# A helical minibinder against the chaperone SycD/LcrH

The starting design was an 88-residue minibinder with three helices, set against the type III secretion chaperone SycD/LcrH from Chlamydiota.

Target sequence: MNDIENLMNREHLEEIVNHYSVEDLIKLLSFKKAMALSKLLLENENFDFDIQEYALNLIKKIRQVYPNKWDKDWKHEAYLGYAYGILGCDIEQEFDAYSIAAKKAVDPPLEISMHMALLWSYPGVYKLKMDEENAIKILENVASQIPYMEAVGGLIRLYEETKQVGKIAYWKEVLRESEKKNLCDRYLYLDFF

Starting binder: SEKEEELAVEIILLKFNAAHELRAELRKLKEEGENNNEGRREVMEEVVEDLKEDLREAIEENGDEVDEDVVDELVEEFMELYGRLYFR

Modelled complex:
């Protein structure tokens, strides 16, 4: 118990993963401390995939064991979506987590809708509960308000696939103007907890 | 200049496209059973090499001389933006 908290404070993350199962951690840590540990593991400085995968398993276990605390804040499900995104290979699960978060939020940040729409732009994605026309509309709406690099980049990828050359040129010009004004936010952070 | 501004946009889009290619490759790794630190590192190295070549081509097409230090700096920016998903 105290050993885990000491290891967390020193960020001795491999020792935690090697000596404790996810089930052990849930029994030994509060909801708040387990969530904090999951973030340390997920964002470890070496980006070690085994540790990040362990982090995802811990997050899913926290959700399973503490459903009432989990459900009180839509940001917890958005955090699960973010964790799937860091691993990069579970696009459908990432989308579903963001969708659940958006439905629970009273006024979800525009960034959630943008992330959901951007997942459509990845090759080989077929099973999302959003069609391409709707994804384009969402990205156009976001980019017209704040020309995020991701929103404009996603639009251009979708227009390239459909060979809409005039729209590509238009959004490249929007991006050029935004770069001149330093309004191009290339990365979005969500404050989860 | 307008040429410099157009190159800046193209560079942004190349980095964005590299990130999308990376996620596509990670999905393939999972399907192949190679989604581990070694496989992810190999994919990242491949994506980085492709990005470097694309950057060199964009710079040359803009009429500029390719400076490898500039290419390396642009790749480092890509790694900072998207590297948290992947091993260095």
């Amino acid at each position: 118990m105290n050993d885990i908290e000491n290891l967390m404070n020193r960020e001795h993350l491999e020792e935690i993963v090697n000596h404790y199962s996810v089930e052990d951690l849930i029994k030994l840590l509060s909801f708040k401390k387990a969530m904090a540990l999951s973030k340390l593991l997920l964002e470890n400085e070496n980006f070690d995939f085994d540790i990040q995968e362990y982090a995802l398993n811990l997050i899913k276990k926290i959700r399973q064991v503490y459903p009432n605390k989990w459900d009180k804040d839509w940001k917890h499900e958005a955090y699960l979506g973010y964790a799937y995104g860091i691993l990069g290979c579970d696009i459908e699960q990432e989308f579903d987590a963001y969708s659940i978060a958006a439905k629970k939020a009273v006024d979800p940040p525009l960034e959630i809708s943008m992330h959901m729409a951007l997942l459509w732009s990845y090759p080989g994605v077929y099973k999302l509960k959003m069609d391409e026309e709707n994804a384009i509309k969402i990205l156009e709406n976001v980019a017209s308000q704040i020309p995020y690099m991701e929103a404009v980049g996603g639009l251009i990828r979708l227009y390239e696939e459909t060979k809409q050359v005039g729209k590509i040129a238009y959004w490249k010009e929007v991006l050029r103007e935004s770069e001149k004004k330093n309004l191009c936010d290339r990365y979005l952070y969500l404050d989860f907890f | 200049s307008e040429k410099e501004e157009e190159l800046a946009v193209e560079i942004i889009l190349l980095k964005f496209n590299a990130a999308h290619e990376l996620r596509a490759e990670l999905r393939k790794l999972k399907e192949e059973g190679e989604n581990n630190n070694e496989g992810r590192r190999e994919v990242m190295e491949e994506v980085v090499e492709d990005l470097k070549e694309d950057l060199r081509e964009a710079i040359e097409e803009n009429g500029d001389e390719v400076d490898e230090d500039v290419v390396d700096e642009l790749v480092e920016e890509f790694m900072e933006l998207y590297g948290r998903l992947y091993f260095r």

Helix 1 made most of the contacts. Its Val9, Leu13 and Phe16 lay against a target surface that included Gly153, Ile156, Lys172 and Leu175, while His20 and Arg23 met target Ser121 and Tyr122. Helix 2 and the binder's C-terminal end reached the region around target Phe47, Asp48 and Phe49.

All structures and outcomes here were computed, not measured, with the effect of each change inferred from how a prediction rated the interface. Each variant was compared with the parent sequence, meaning the best design up to that point. Residues belong to the binder unless assigned to the target.

## Leu13Gly and Asn17Gln

Leu13Gly with Asn17Gln was predicted to impair binding. Leu13 had nestled against target Ile156, Lys172 and Leu175, and glycine kept none of these contacts. Gln17 lost the hydrogen bond to target Arg157. An emptied hydrophobic site and a less stable helix are plausible causes, though neither change was tested alone.

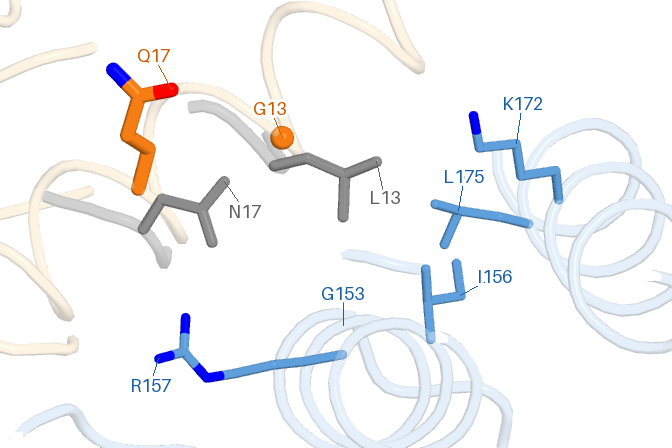
Leu13Gly and Asn17Gln near target Ile156, Arg157 and Leu175, with old side chains gray, new ones orange and target residues blue. The close-ups each come from a single predicted structure, whose polar contacts are dashed; only those that persist from model to model count as bonds in the text.

## Asn17Gly and Arg27Tyr

For Asn17Gly and Arg27Tyr, the predicted effect was neutral. Glycine gave up the hydrogen bond to target Arg157. Where Arg27 had only grazed the surface, tyrosine lay against target Gly88, Ile91 and Tyr122 and hydrogen-bonded to target Glu94. Gain and loss may have cancelled, or both may have mattered little.

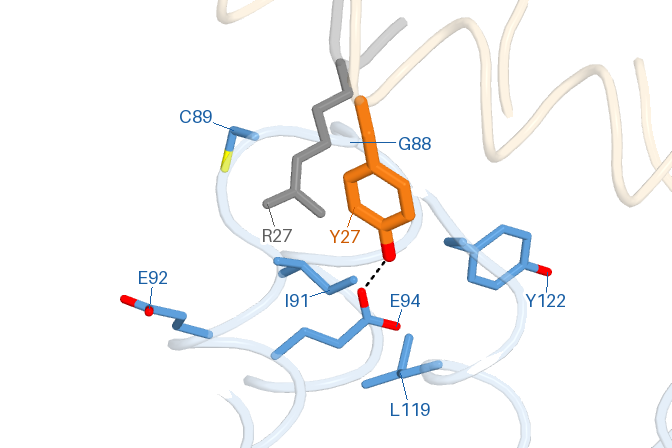
Arg27Tyr beside target Gly88, Ile91, Glu94 and Tyr122.

## Leu81Ala, Leu85Arg and Phe87Met

Leu81Ala, Leu85Arg and Phe87Met left predicted binding about the same. Position 81 was peripheral before and after. Arg85 kept leucine's contact with target Ile86 and added target Phe47, while Met87 lost phenylalanine's contact with target Asp48. In this pose, the C-terminal end appeared tolerant.

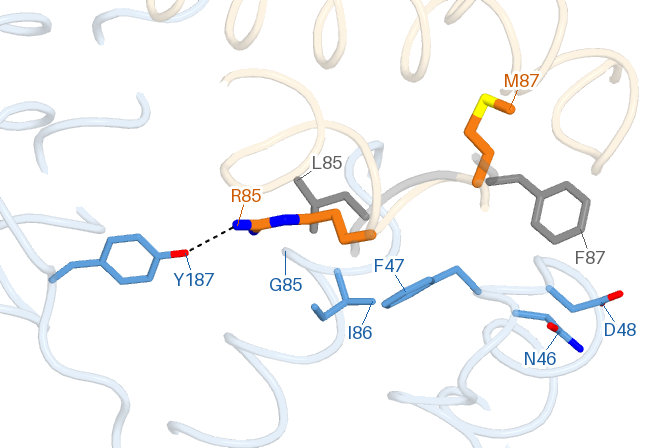
Leu85Arg and Phe87Met near target Phe47, Asp48 and Ile86.

## Lys30Phe, Leu85Gln and Phe87Ser

Combining Lys30Phe, Leu85Gln and Phe87Ser made no clear predicted difference. Phe30 stayed against target Cys89 but could not keep the salt bridge to target Asp90. Gln85 touched target Phe47 and Ile86, and the small Ser87 no longer rested on target Asp48.

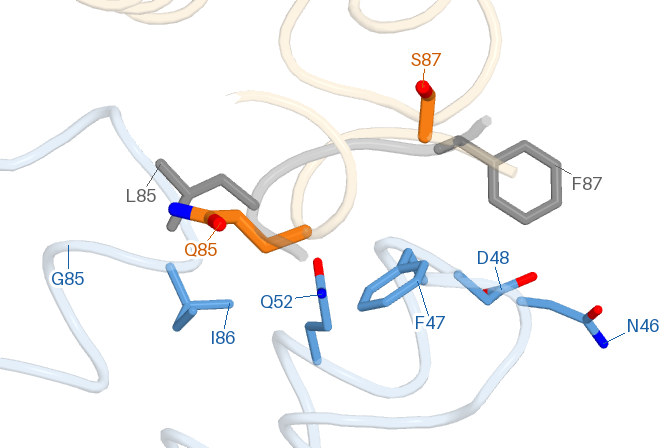
Leu85Gln and Phe87Ser near target Phe47, Gln52 and Ile86.

## Arg23Lys, Leu55Ile and Leu85Pro

The predicted effect of Arg23Lys, Leu55Ile and Leu85Pro was also neutral. Lysine retained the positive charge, the salt bridge to target Glu94 and the hydrogen bond to target Tyr122. Position 55 lay away from the interface, and Pro85 lost contact with target Ile86 at no evident cost.

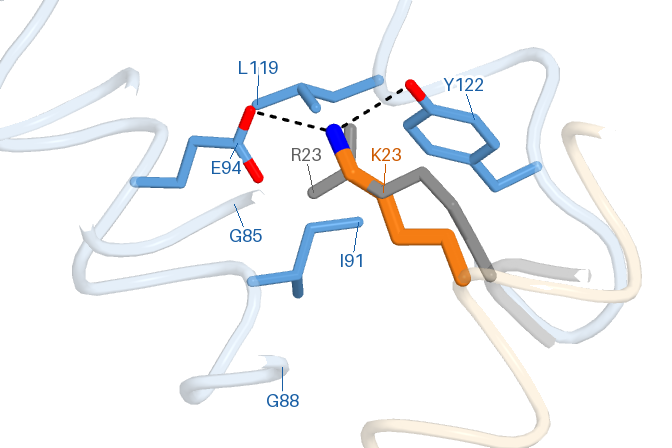
Arg23Lys beside target Glu94 and Tyr122.

## Asn17His and Arg88Tyr

With Asn17His and Arg88Tyr, predicted binding was essentially unchanged. His17 leaned on target Arg157 and hydrogen-bonded to target Glu160 instead. Tyr88 covered target Asn46, Phe47 and Asp48, where arginine had made only glancing contact, but the extra surface brought no net benefit.

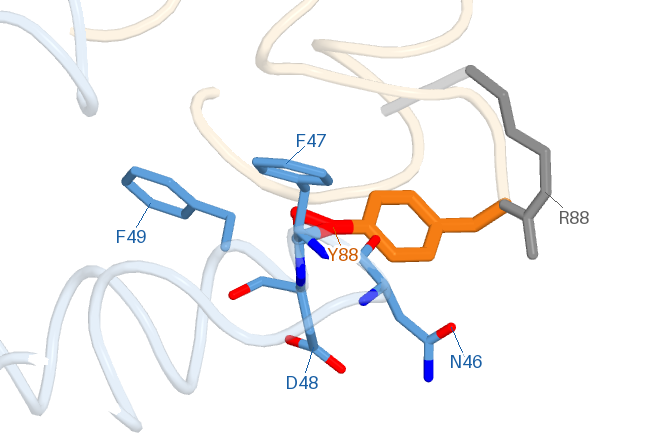
Arg88Tyr near target Asn46, Phe47 and Asp48, with the old binder laid onto the new pose.

## Leu26Glu and Tyr82Arg

Leu26Glu and Tyr82Arg together had a neutral predicted effect. Glutamate loosened the contact that leucine had made with target Gly88. In helix 3, Arg82 reached target Phe47, whereas tyrosine had brushed target Met149.

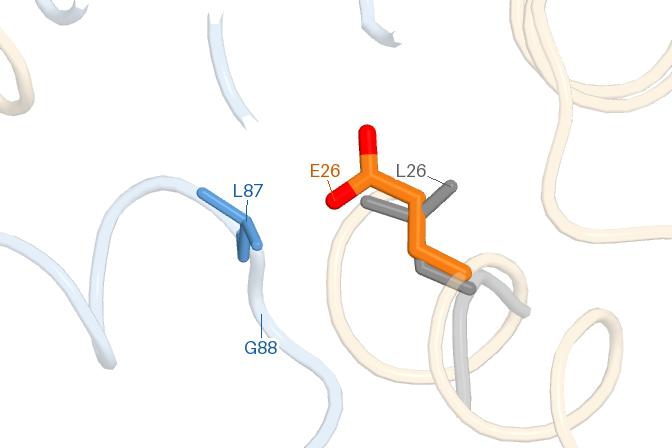
Leu26Glu beside target Leu87 and Gly88.

## Leu13Glu, Asn17Asp and Tyr86Thr

Leu13Glu, Asn17Asp and Tyr86Thr were predicted neither to improve nor to impair binding. Glu13 traded hydrophobic contacts for a salt bridge to target Lys172, despite the nearby negative charge of target Glu160. Asp17 formed a salt bridge to target Arg157, and position 86 stayed marginal. Charge pairing may have compensated for losing leucine, which the earlier glycine and glutamine could not offer.

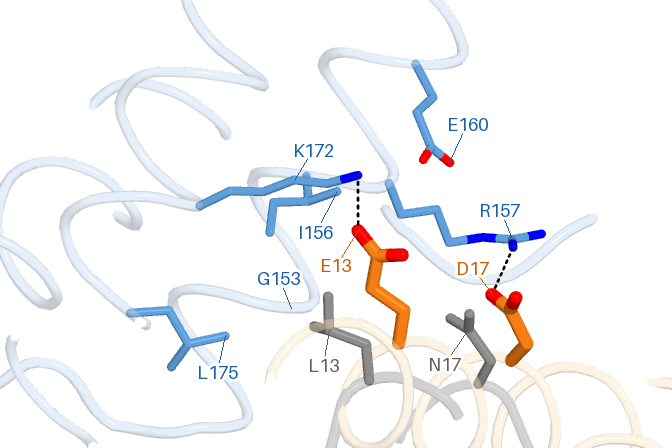
Leu13Glu and Asn17Asp near target Arg157, Glu160 and Lys172.

## Ile12Arg, Arg23Leu and Arg27Tyr

For Ile12Arg, Arg23Leu and Arg27Tyr, predicted binding held level. Like isoleucine, Arg12 touched target Met149, but it left target Leu175 and paired with target Glu179. Leu23 lost the salt bridge to target Glu94, while Tyr27 hydrogen-bonded to that residue, perhaps standing in for it.

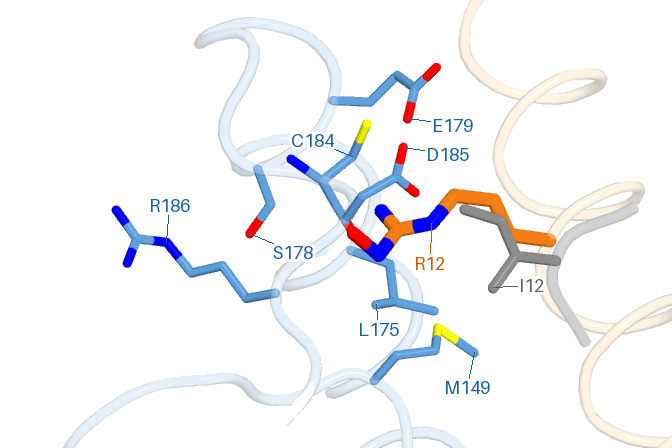
Ile12Arg near target Met149, Leu175 and Glu179.

## Arg23His, Ala24Val and Arg27Tyr

Arg23His, Ala24Val and Arg27Tyr produced no appreciable predicted change. His23 lost arginine's hold on target Glu94 and Tyr122, Val24 came away from target Pro123, and Tyr27 settled only against target Ile91. The contacts do not readily explain this tolerance.

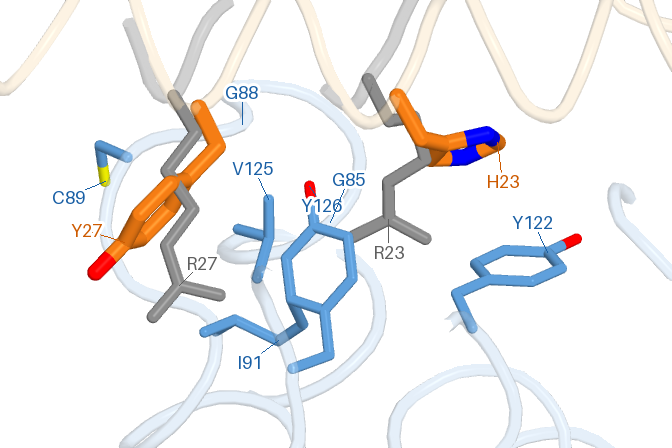
Arg27Tyr and Arg23His near target Gly88, Ile91 and Tyr122.

## Leu26Ala, Arg27Met and Arg40Ala

The predicted effect of Leu26Ala, Arg27Met and Arg40Ala was neutral. Ala26 drew back from target Gly88, while Met27 gained contact with target Ile91 and Pro123. Ala40 lost arginine's hydrogen bond to the backbone of target Leu87 and most of its contact with target Phe49, so Arg40 appeared dispensable in this combination.

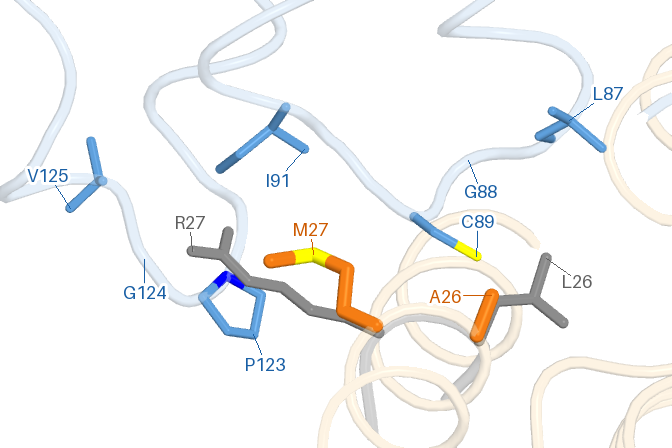
Arg27Met and Leu26Ala near target Gly88, Ile91 and Pro123.

## Val9Asn and His20Ser

Val9Asn with His20Ser had a negative predicted effect. Valine had fitted against target Lys172, Leu175 and Arg176, but polar asparagine kept only the lysine contact. Ser20 still touched target Tyr122 but lost histidine's hydrogen bond to target Ser121 and its contact with target Arg157. Either loss could have been responsible.

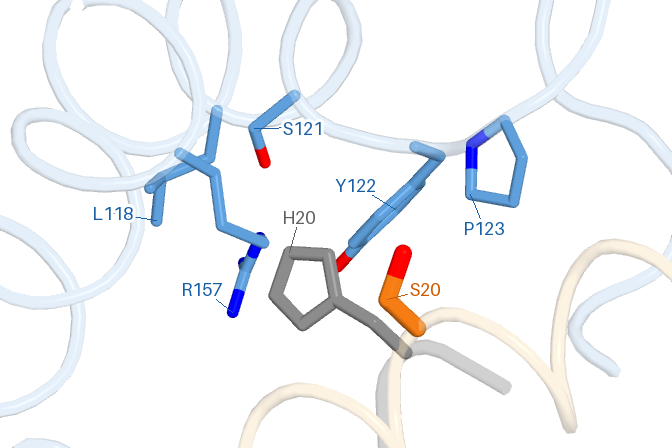
His20Ser near target Ser121, Tyr122 and Arg157.

## Asn37Glu and Arg40Lys

Asn37Glu and Arg40Lys were predicted to impair binding. Asn37 had hydrogen-bonded to target Asp48 and the backbone of target Phe49. Glutamate lost these bonds and brought a negative charge close to target Asp50. Lys40 lost the bond to target Leu87, but since alanine had been tolerated there, position 37 was the likelier cause.

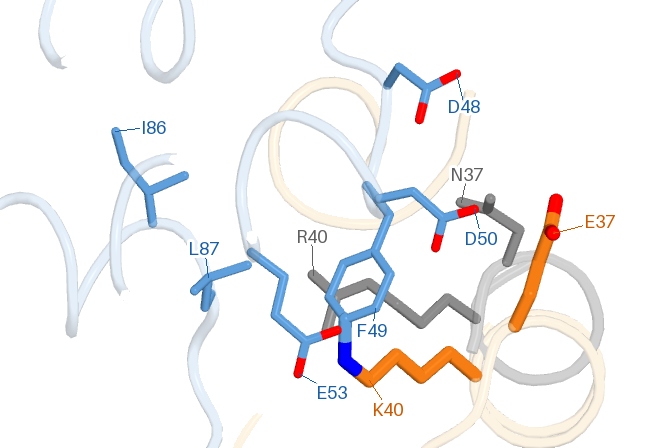
Arg40Lys and Asn37Glu near target Asp48, Phe49, Asp50 and Leu87.

## Val9Asn, Glu10Met and Arg27His

For Val9Asn, Glu10Met and Arg27His, the predicted effect was negative. Asn9 again failed to reproduce valine's fit, and Met10 gave up the salt bridge to target Lys172. His27 gained a hydrogen bond to the backbone of target Cys89. Both variants carrying Asn9 fared worse, suggesting that this site prefers a nonpolar side chain.

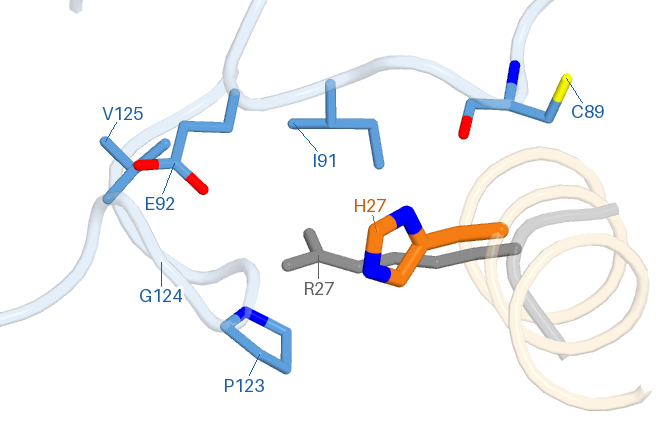
Arg27His near target Cys89 and Ile91.

## Ile12Arg, Lys30Tyr and Met79Lys

Ile12Arg, Lys30Tyr and Met79Lys were predicted to improve binding, and this variant became the parent sequence. Arg12 kept contact with target Met149 and formed salt bridges to target Glu179 and Asp185. Tyr30 rested on target Cys89 without lysine's salt bridge, and position 79 remained off the interface. Arg12 and an aromatic residue at 30 had each appeared in neutral variants, so no single change could be credited.

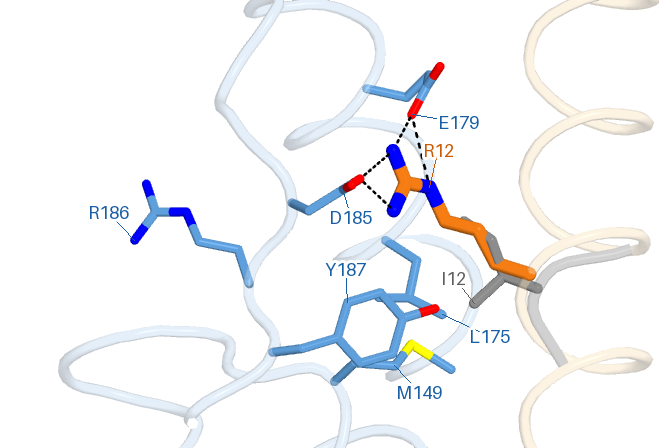
Ile12Arg near target Met149, Glu179 and Asp185.

## Arg12Glu and Arg88Leu

The predicted effect of Arg12Glu with Arg88Leu was positive, and both were carried into the parent sequence. Glu12 abandoned the new salt bridges and only skimmed target Met149 and Lys181. Leu88, like arginine, hardly reached target Phe47. The changed residues' own contacts did not explain the gain, but neighbouring Phe87 now met target Glu43 and Tyr82, so a better-seated tail may have contributed.

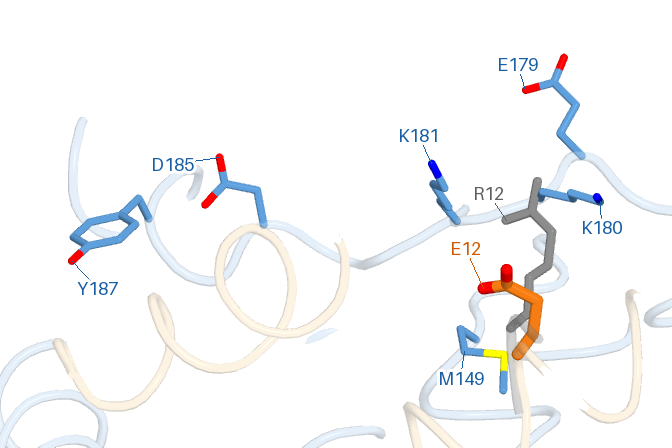
Arg12Glu near target Met149, Glu179, Lys181 and Asp185.

## His20Tyr, Asn37Lys and Phe87Val

His20Tyr, Asn37Lys and Phe87Val were predicted to impair binding severely. Tyr20 preserved most of histidine's contacts, but Lys37 lost the hydrogen bonds to target Asp48 and Phe49. Val87 left the site that phenylalanine had filled among target Glu43, Phe47, Tyr82 and Ile86. Position 87 had been tolerant earlier, but it may have mattered more once seated there.

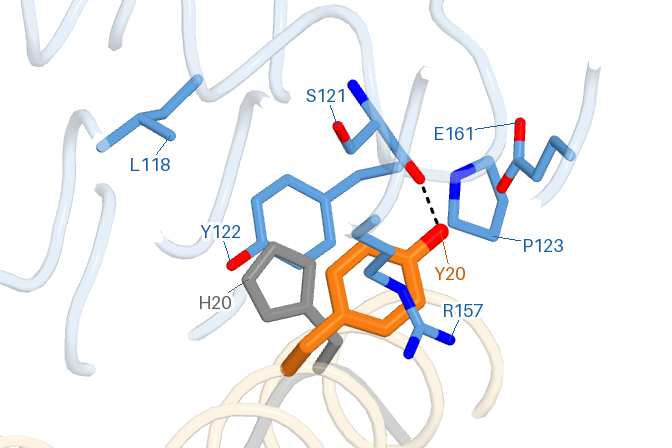
His20Tyr near target Ser121, Tyr122 and Arg157.

## Glu12Gln, Asn37Gln and Phe87Asn

Glu12Gln, Asn37Gln and Phe87Asn had a strongly negative predicted effect. Position 12 remained peripheral. The longer Gln37 kept the backbone bond to target Phe49 but lost the bond to target Asp48. Asn87 hydrogen-bonded to the backbone of target Asn44 and Phe47, leaving target Tyr82 and Ile86 behind. Both large losses changed positions 37 and 87 together, so their contributions could not be separated.

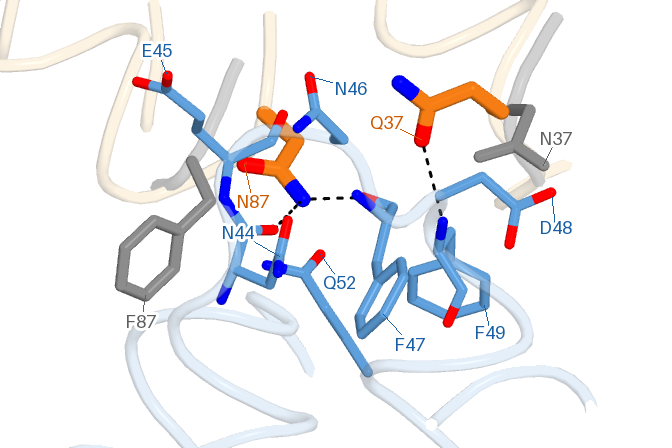
Phe87Asn and Asn37Gln near target Asn44, Phe47, Asp48 and Phe49.

## The final design and what the target wants

The best design was the Arg12Glu and Arg88Leu variant, which differed from the start by Ile12Glu, Lys30Tyr, Met79Lys and Arg88Leu. It was predicted to bind far better than the starting design, with a confidently modelled interface.

Final binder: SEKEEELAVEIELLKFNAAHELRAELRKLYEEGENNNEGRREVMEEVVEDLKEDLREAIEENGDEVDEDVVDELVEEFKELYGRLYFL

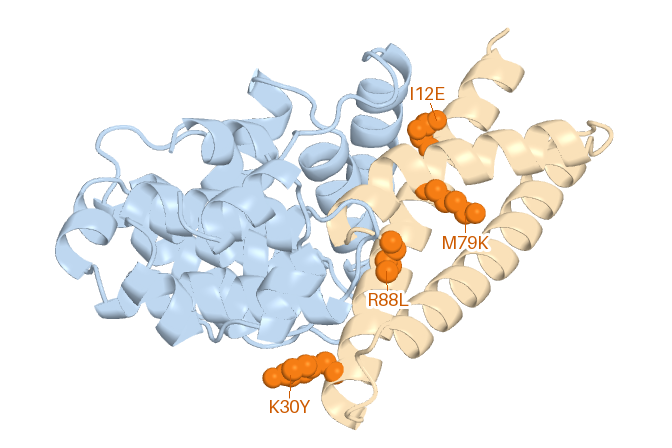
The final complex, with the target pale blue, the binder pale orange and side chains that differ from the start as orange spheres.

Along helix 1, the predictions favored nonpolar Val9 against target Lys172, Leu175 and Arg176, and either Leu13 or an acidic pair at 13 and 17 facing target Lys172 and Arg157. Phe16 covered target Gly153 and Gly154, whose lack of side chains suits a flat ring, though it was never varied. Glu10, paired with target Lys172, and His20, bonded to target Ser121, were replaced only in variants that fared worse, which made them prudent to keep.

At the other end, the predictions favored a short, neutral amide at 37 to bond with target Asp48 and Phe49, since every variant with a longer or charged residue there lost ground. In the final pose they also favored aromatic Phe87 against target Phe47, Tyr82 and Ile86. Positions 12, 23, 26, 27, 30 and 85 accepted varied chemistry, and extra contacts alone did not reliably help. The changes to avoid, all judged in combination with others, were asparagine at 9, glycine at 13, replacement of Asn37, and a smaller residue at 87 once the tail was seated.